# Side-chain swaps in an antibody Fv against ribosome-associated protein Y

How can an antibody grip a surface crowded with charged and polar side chains? Burying such groups strips away their water, a cost that hydrogen bonds and salt bridges must repay. That is the problem at this largely helical site on ribosome-associated protein Y (PSrp-1) from Bacteroidota.

Target: MKITVQAMGLTPHQPLEEYLDKKLNKLDTFYDKILECQVFLKVENTSEKENKTTEIILAVPGDDIVVKKTCATFEEAIDKCYDIAKKLLIKKKEKN

Starting Fv: VH: EVQLVQSGAEVKKPGESLKISCKGSGYSFTSRPIGWVRQMPGKGLEWMGYIYTRLSVIRYSEKFKVQVTISADKSISTAYLQWSSLKASDTAMYYCARGTDDEGSDSAYAVWGQGTLVTVSS VL: DIVMTQTPLSLSVTPGQPASISCRSSQSLVFESGITYLHWYLQKPGQSPQLLIYEVSNRASGVPDRFSGSGSGTDFTLKISRVEAEDVGVYYCMQNNENPQTFGQGTKVEIK

Backbone model:
């Protein structure tokens, strides 16, 4: 699966890029028609501890799947986006 | 088994161009970034940058950003390090390296190529 | 850039005796997730570097248990409980918490 990563307010370090790649490529196991995955990473301009936002846009036949989560770490936000995207992909596969 | 095999030693003159290669085997080439590390004669290790082909990411140490170009050809599982105009100060051993395959392991460079010696002399 | 400072730069050890190498970073290597991105490598004479320890204290596959890593924040230590002839080479600490990734200057370990 092709993944593109854009970041605002940070330059992702190599371990984060590897985590993101490894985690999000597992989504192919639940739906075989994912065209690409766009990932947006942002550090929110706030004093809140939970200020790491991940947004994932999966290009699929029909409407895109968009999931966005804000957590204390990017790894946690990626995990939560993955869980939601997985459920949505399974649901989409079942309706077809 | 995972392997990184680098191109052979090079002897060059200042001003010449050069492209050295690092071929990966035993794994899905695009699934791991390939880093480049310089070691000048008798000196320590210096990180130059890496390429992560699946994510379309290339990152450079600022020191090397304008001196070299990092690239890859995923169709032949090969990463490249390239100079447009070599200097005598580019004389060094150059290693490619990649992160680990293992779950629970990290982005530390676990697999290294054998090195490519580049000698640039006037 | 994070500067990695190793001490000593050279170490001569009687076989069977312990060795200890210090690595100090110019800023904390603890990432937001709590992980500390500090690693140790050995370069034996005439060879490529090899990973010994990742994330402060985890031994890489095939690394003998006489090698151990410890530390936190900015101060890290590699210990060899009993130095053997095969342990000769240059030891490097390295961080990839931030780009550019940086190595210490190296510590050359020799047998007396």
């Amino acid at each position: 699966m092709k993944i593109t990563v854009q970041a605002m307010g940070l330059t992702p370090h190599q371990p984060l890029e590897e985590y993101l790649d490894k985690k999000l490529n597992k989504l192919d196991t639940f739906y075989d028609k994912i065209l690409e995955c766009q990932v947006f990473l942002k550090v929110e301009n706030t004093s809140e501890k939970e200020n790491k936002t991940t947004e994932i846009i999966l290009a699929v036949p029909g409407d895109d799947i968009v999931v966005k989560k804000t957590c204390a770490t990017f790894e946690e936000a990626i995990d939560k986006c993955y869980d939601i995207a997985k459920k949505l992909l399974i649901k989409k596969k079942e309706k077809n | 088994e995972v392997q990184l095999v680098q191109s052979g030693a090079e002897v060059k003159k200042p001003g010449e161009s050069l492209k050295i290669s690092c071929k990966g085997s035993g794994y899905s080439f695009t699934s791991r970034p390939i880093g480049w590390v310089r070691q000048m004669p008798g000196k320590g290790l210096e990180w130059m940058g890496y390429i992560y082909t699946r994510l379309s990411v290339i990152r450079y140490s600022e020191k090397f950003k304008v001196q070299v170009t990092i690239s890859a050809d995923k169709s032949i599982s090969t990463a490249y390090l390239q100079w447009s105009s070599l200097k005598a100060s580019d004389t060094a051993m150059y290693y490619c390296a990649r992160g680990t395959d293992d779950e629970g392991s990290d982005s530390a460079y676990a697999v290294w190529g054998q090195g490519t010696l580049v000698t640039v002399s006037s | 850039d994070i500067v990695m400072t190793q001490t000593p730069l050279s170490l001569s050890v009687t076989p069977g005796q312990p060795a200890s190498i210090s690595c100090r970073s110019s800023q904390s290597l603890v990432f937001e997730s709590g992980i500390t991105y500090l690693h140790w490598y050995l370069q034996k004479p005439g060879q490529s570097p090899q990973l010994l320890i990742y994330e402060v204290s985890n031994r890489a596959s095939g690394v003998p248990d006489r090698f151990s890593g410890s530390g936190s924040g900015t101060d890290f230590t590699l210990k060899i409980s009993r130095v053997e002839a095969e342990d000769v080479g240059v030891y490097y600490c390295m961080q990839n918490n931030e780009n550019p990734q940086t190595f210490g200057q190296g510590t050359k370990v020799e047998i007396k």

All structures and binding outcomes here are computer predictions, not measurements. Binder residues are marked HC (heavy chain) or LC (light chain), and unmarked residues are the target's. Numbering is sequential along each chain. Each mutant is built on and compared with the template, the best design so far.

## HC G104->I, HC Y109->D, LC Y37->W

Q: What do two CDR-H3 swaps and a larger CDR-L1 ring do?

A: Predicted binding is reduced. In the template, HC Y109 hydrogen-bonds to Q14, LC Y37 rests against H13 and P15, and HC G104 grazes K22. The mutant has no reliable pose, so the cause stays open.

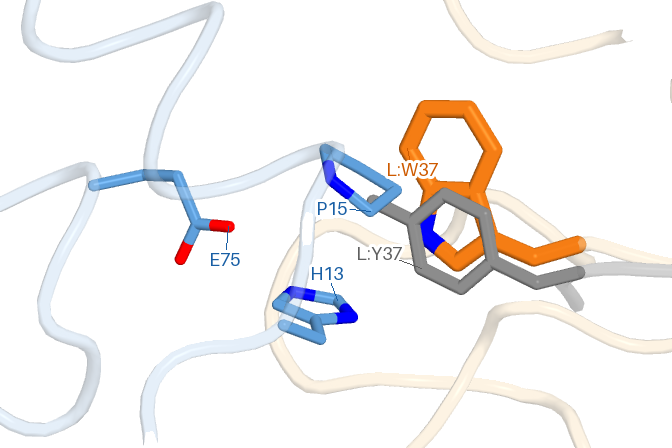
LC Y37->W, with the old side chain gray, the new one orange, and target H13, P15 and E75 blue. Throughout, dashed lines are the polar contacts of just the one model drawn; the text follows the consensus of the predictions, so the two can differ.

## LC S33->N

Q: How does an amide compare with a hydroxyl in CDR-L1?

A: The modelled interaction gets stronger. Serine only brushes T73 and E75, whereas asparagine lies against E75 and hydrogen-bonds to it, probably thanks to its longer reach. Neighboring LC E32 gains a hydrogen bond to the F74 backbone. This mutant becomes the template.

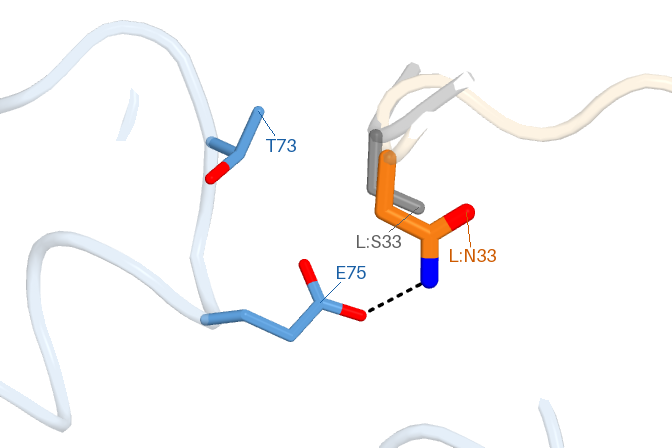
LC S33->N beside T73 and E75.

## HC P33->L

Q: What happens when leucine replaces this CDR-H1 proline?

A: Predicted binding is greatly reduced. Proline touches Q14 and E18, but leucine keeps only Q14, and LC Y37 loses H13. The compact ring seems to fit this helix more closely.

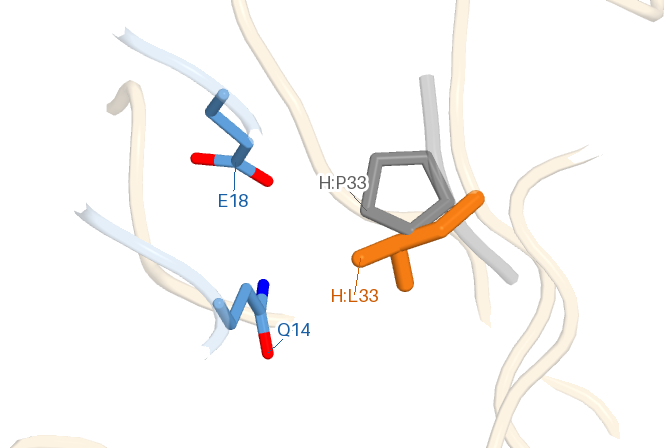
HC P33->L with Q14 and E18.

## HC Y50->K, HC L55->Q, HC E103->D

Q: How does a more polar CDR-H2 fare alongside a shorter CDR-H3 acid?

A: The combination is computed to be very unfavorable, and its pose is uncertain. It removes HC Y50, which meets Q14 and hydrogen-bonds to E17, and HC L55, which nestles against I3, E17 and D21. Those losses plausibly matter more than changing HC E103, which has no stable partner.

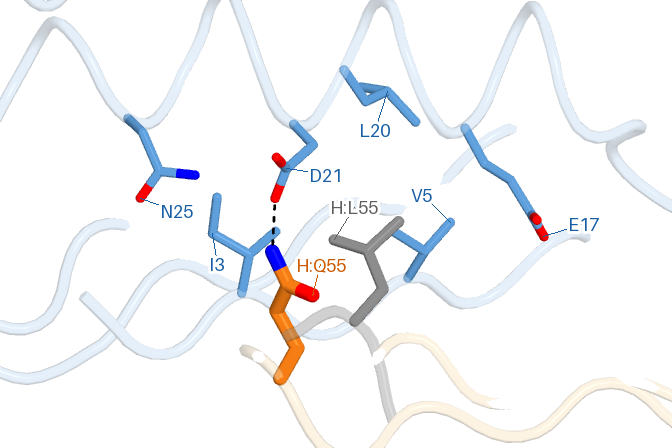
HC L55->Q among I3, V5, E17, L20 and D21.

## LC N33->V

Q: Can valine stand in for the CDR-L1 asparagine?

A: The modelled interaction gets much weaker. Valine still touches E75, but its side chain cannot hydrogen-bond. The bonds from LC E32 to F74 and LC N97 to H13 also vanish, and new contacts with E18 and P15 apparently fail to compensate.

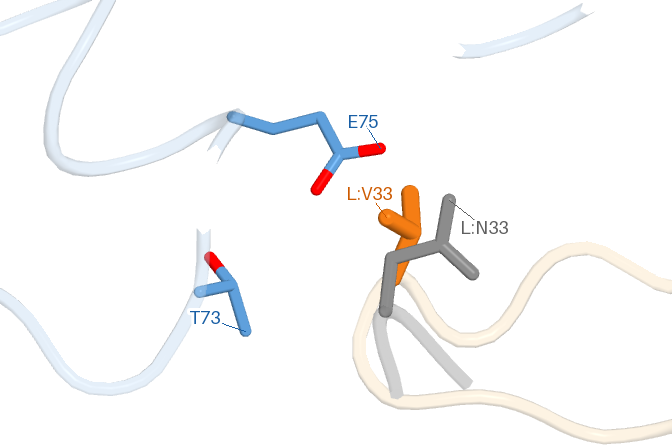
LC N33->V beside T73 and E75.

## HC E103->Q

Q: Does neutralizing this CDR-H3 acid matter?

A: Predicted binding is essentially unchanged. Neither side chain steadily engages the target, and the template stays.

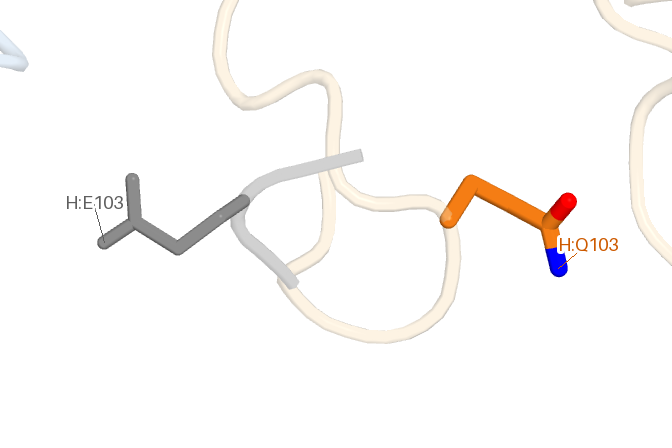
HC E103->Q, with the old binder overlaid on the new pose and no target residue close enough to draw.

## HC G104->K

Q: What about adding a positive charge one position along?

A: The swap is computed to be about neutral and is not kept. Like glycine in this template, lysine finds no lasting partner.

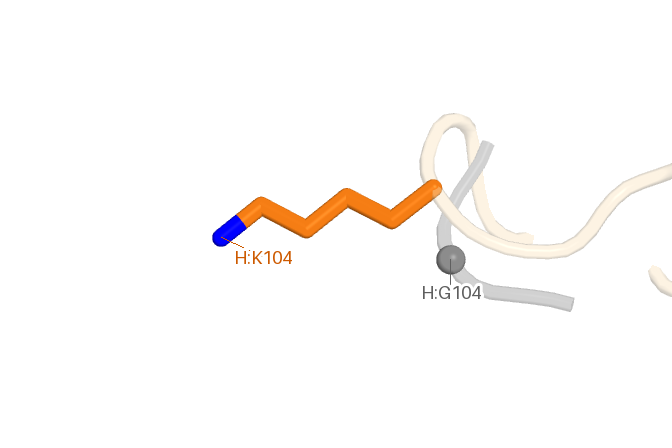
HC G104->K, with no target residue within drawing range.

## HC Y50->S

Q: Can a small hydroxyl side chain replace this CDR-H2 tyrosine?

A: Predicted binding is sharply reduced, and no dependable pose emerges. Serine is probably too short to reproduce tyrosine's packing against Q14 and hydrogen bond to E17.

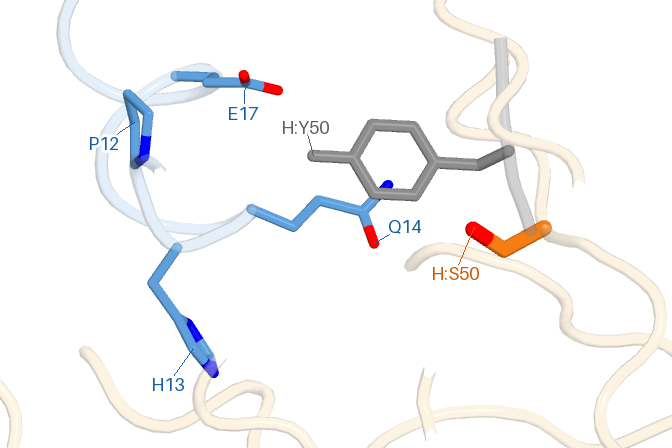
HC Y50->S with P12, H13, Q14 and E17.

## HC E103->K, HC S107->D, LC N33->S

Q: What follows from altering CDR-H3's charges while restoring the CDR-L1 serine?

A: The modelled interaction gets far weaker. HC S107 sits against P15, whereas aspartate brings negative charge near E18. LC S33 gives up the hydrogen bond to E75, and HC K103 makes no steady contact. Repulsion and the lost bond may both contribute.

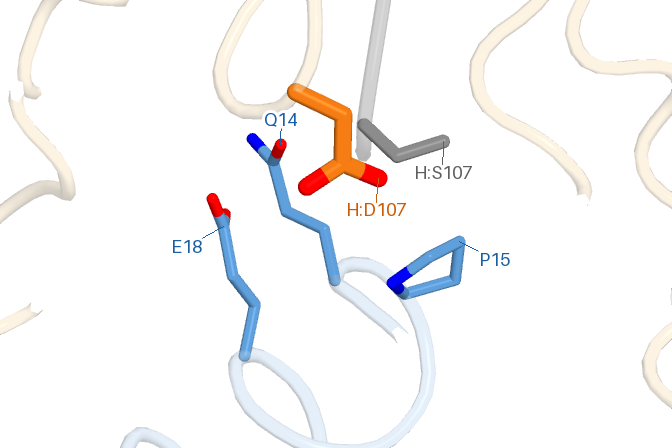
HC S107->D with Q14, P15 and E18.

## HC Y50->L, HC V57->R, LC E32->M

Q: How do two CDR-H2 swaps combine with a CDR-L1 methionine?

A: They are computed to be strongly unfavorable, with no trustworthy pose. Leucine cannot supply HC Y50's hydrogen bond to E17, nor methionine LC E32's salt bridge to K52. Arginine adds bulk where HC V57 skims E17. The individual effects cannot be separated.

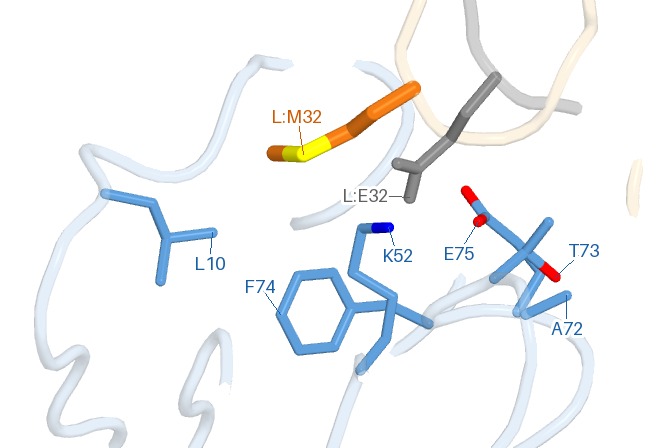
LC E32->M with K52, T73, F74 and E75.

## LC Q101->N

Q: What does shortening this CDR-L3 amide by one carbon do?

A: Predicted binding is greatly reduced. Glutamine hydrogen-bonds to Q14, which asparagine hardly reaches, so length appears to matter. LC E32 also loses its bond to the F74 backbone.

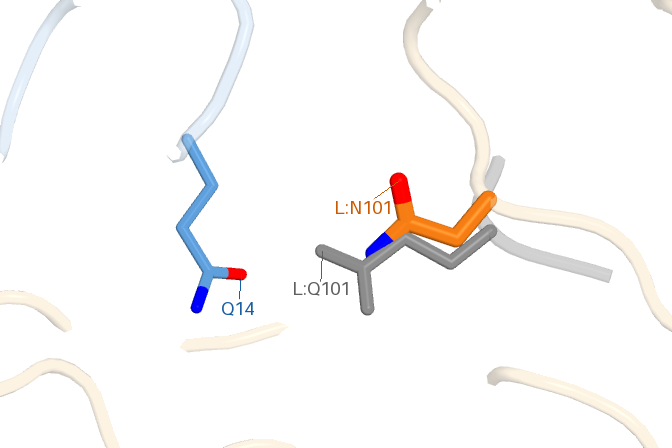
LC Q101->N beside Q14.

## HC R32->K, HC Y52->R, LC E98->Y

Q: What comes of changing CDR-H1, CDR-H2 and CDR-L3 together?

A: The modelled interaction gets weaker. HC R52 forms a salt bridge with D21 in place of tyrosine's hydrogen bond, but loses E17. HC K32 avoids arginine's like-charge approach to K22, and LC Y98 meets H13. However, HC P33 loses Q14 and E18, and HC Y109 no longer bonds to Q14, which may outweigh the gains.

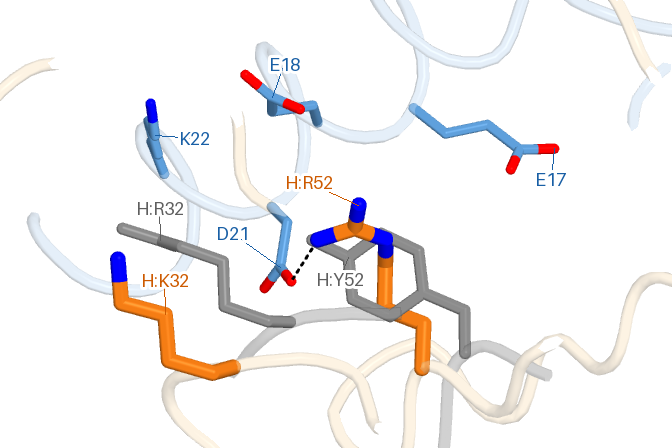
HC Y52->R and HC R32->K with E17, E18, D21 and K22.

## HC R54->N, LC N33->R, LC Y37->N

Q: How does the Fv respond to one CDR-H2 swap and two in CDR-L1?

A: Predicted binding is much reduced. HC N54 offers D21 a hydrogen bond instead of a salt bridge, LC R33 merely grazes E75 and E76, and LC N37 keeps P15 but loses H13. The LC E32 bridge to K52 also breaks. Any of these could contribute.

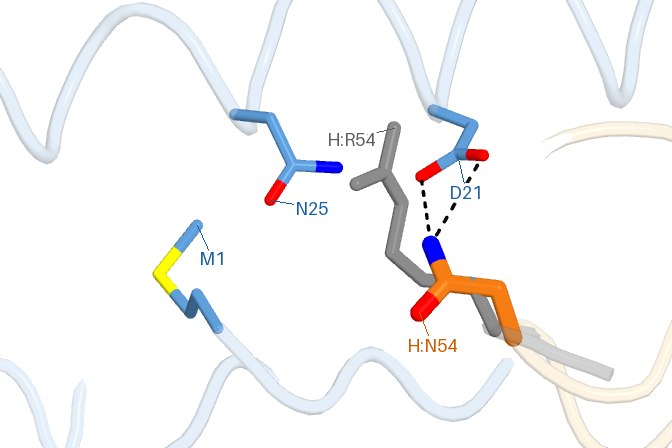
HC R54->N with M1, D21 and N25.

## HC P33->N, HC Y109->F, LC E32->R

Q: What if a CDR-L1 charge reversal accompanies swaps in CDR-H1 and CDR-H3?

A: The set is computed to be highly unfavorable, and the mutant cannot be placed reliably. Possible causes are arginine repelling K52, phenylalanine lacking a hydroxyl for Q14, and the loss of proline's fit against Q14 and E18.

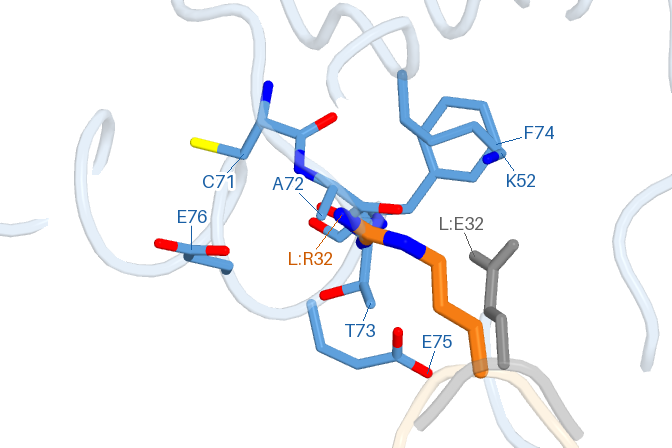
LC E32->R, overlaid on the earlier design's pose, with K52, T73, F74 and E75.

## HC R32->K, LC N97->G, LC E98->Y

Q: How does a CDR-H1 lysine fare with two adjacent CDR-L3 swaps?

A: Predicted binding is improved. Where HC R32 sits near the like-charged K22, lysine forms a salt bridge with E18. LC G97 keeps the backbone hydrogen bond to H13, which needs no side chain, while LC Y98, like the glutamate, has no steady contact. HC V57 and HC Y109 gain packing against E17 and Q14 respectively. Better charge pairing is a plausible reason, though no swap is tested alone. All three enter the template.

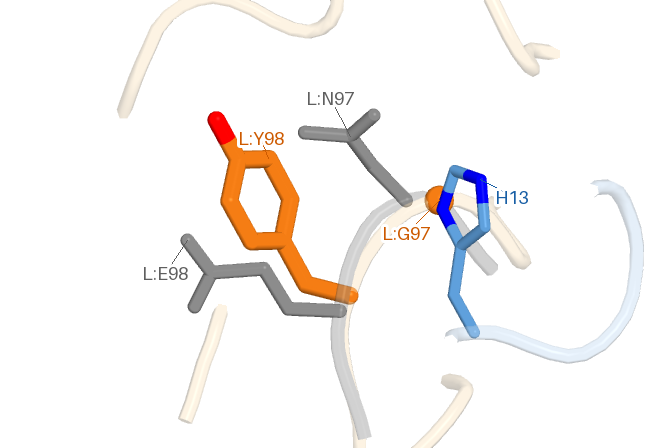
LC N97->G and LC E98->Y beside H13.

## LC N33->S

Q: What does the original CDR-L1 serine do in this template?

A: The modelled interaction gets much weaker. Serine only skirts T73 and E75, and packing is lost between HC Y109 and Q14 and between LC Y37 and H13. This again points to asparagine's hydrogen bond with E75.

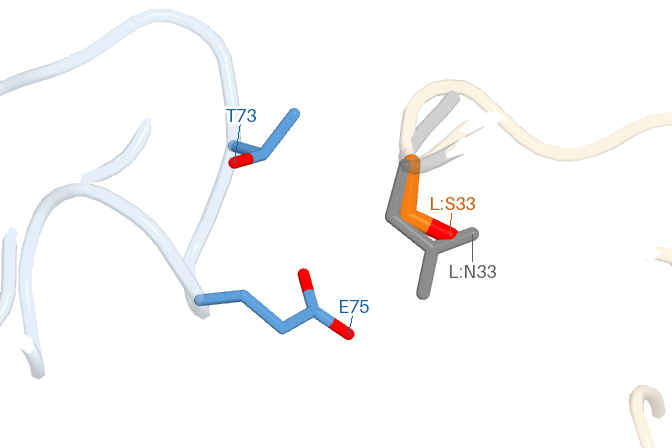
LC N33->S beside T73 and E75.

## HC Y52->R, HC E103->D, HC D106->E

Q: What results from a CDR-H2 arginine plus two resized CDR-H3 acids?

A: Predicted binding is steeply reduced, leaving no credible pose. In the template, HC Y52 spans E17, E18 and D21, and HC D106 forms a salt bridge with K22. Disturbing either could be costly, whereas HC E103 has no regular partner.

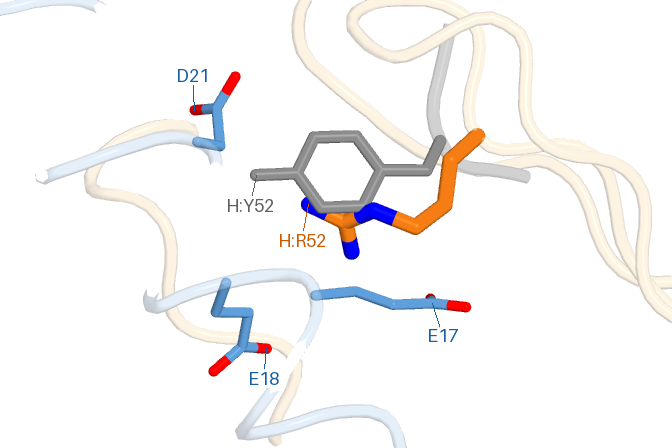
HC Y52->R with E17, E18 and D21.

## What this target wants

The best design carries HC R32->K, LC S33->N, LC N97->G and LC E98->Y. Its predicted binding is greatly improved over the start, and its interface is modelled with moderate confidence.

Final Fv: VH: EVQLVQSGAEVKKPGESLKISCKGSGYSFTSKPIGWVRQMPGKGLEWMGYIYTRLSVIRYSEKFKVQVTISADKSISTAYLQWSSLKASDTAMYYCARGTDDEGSDSAYAVWGQGTLVTVSS VL: DIVMTQTPLSLSVTPGQPASISCRSSQSLVFENGITYLHWYLQKPGQSPQLLIYEVSNRASGVPDRFSGSGSGTDFTLKISRVEAEDVGVYYCMQNGYNPQTFGQGTKVEIK

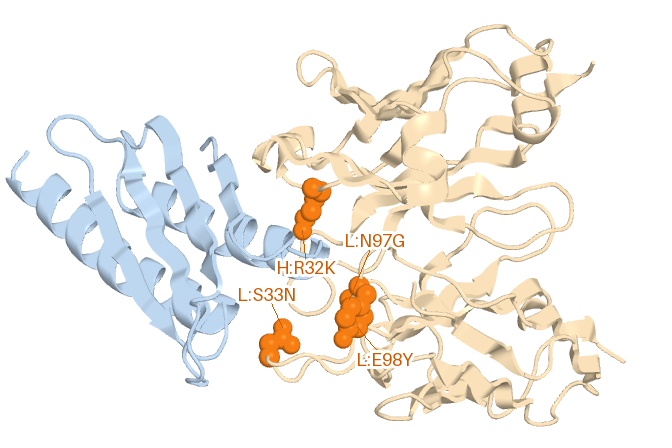
The final complex, with the target pale blue, the binder pale orange, and side chains that differ from the start as orange spheres.

Along the helix from Q14 to D21, the predictions favor tyrosines that both pack and hydrogen-bond (HC Y50, HC Y52, HC Y109), a compact HC P33 and a hydrophobic HC L55. LC F31 and LC Y37 add aromatic cover at H13. Opposite charges pair HC K32 with E18, HC R54 with D21, HC R59 with E17, HC D106 with K22, and LC E32 with K52. Many of these preferences rest on contacts or combined swaps alone.

Single swaps give the clearest guidance: the predictions favor keeping HC P33, HC Y50 and two amides of suitable reach, LC N33 for E75 and LC Q101 for Q14. They disfavor shortening these hydrogen-bonding side chains, replacing LC N33 with nonpolar valine and, more tentatively, placing an acid beside E18 or trading HC Y52 for arginine.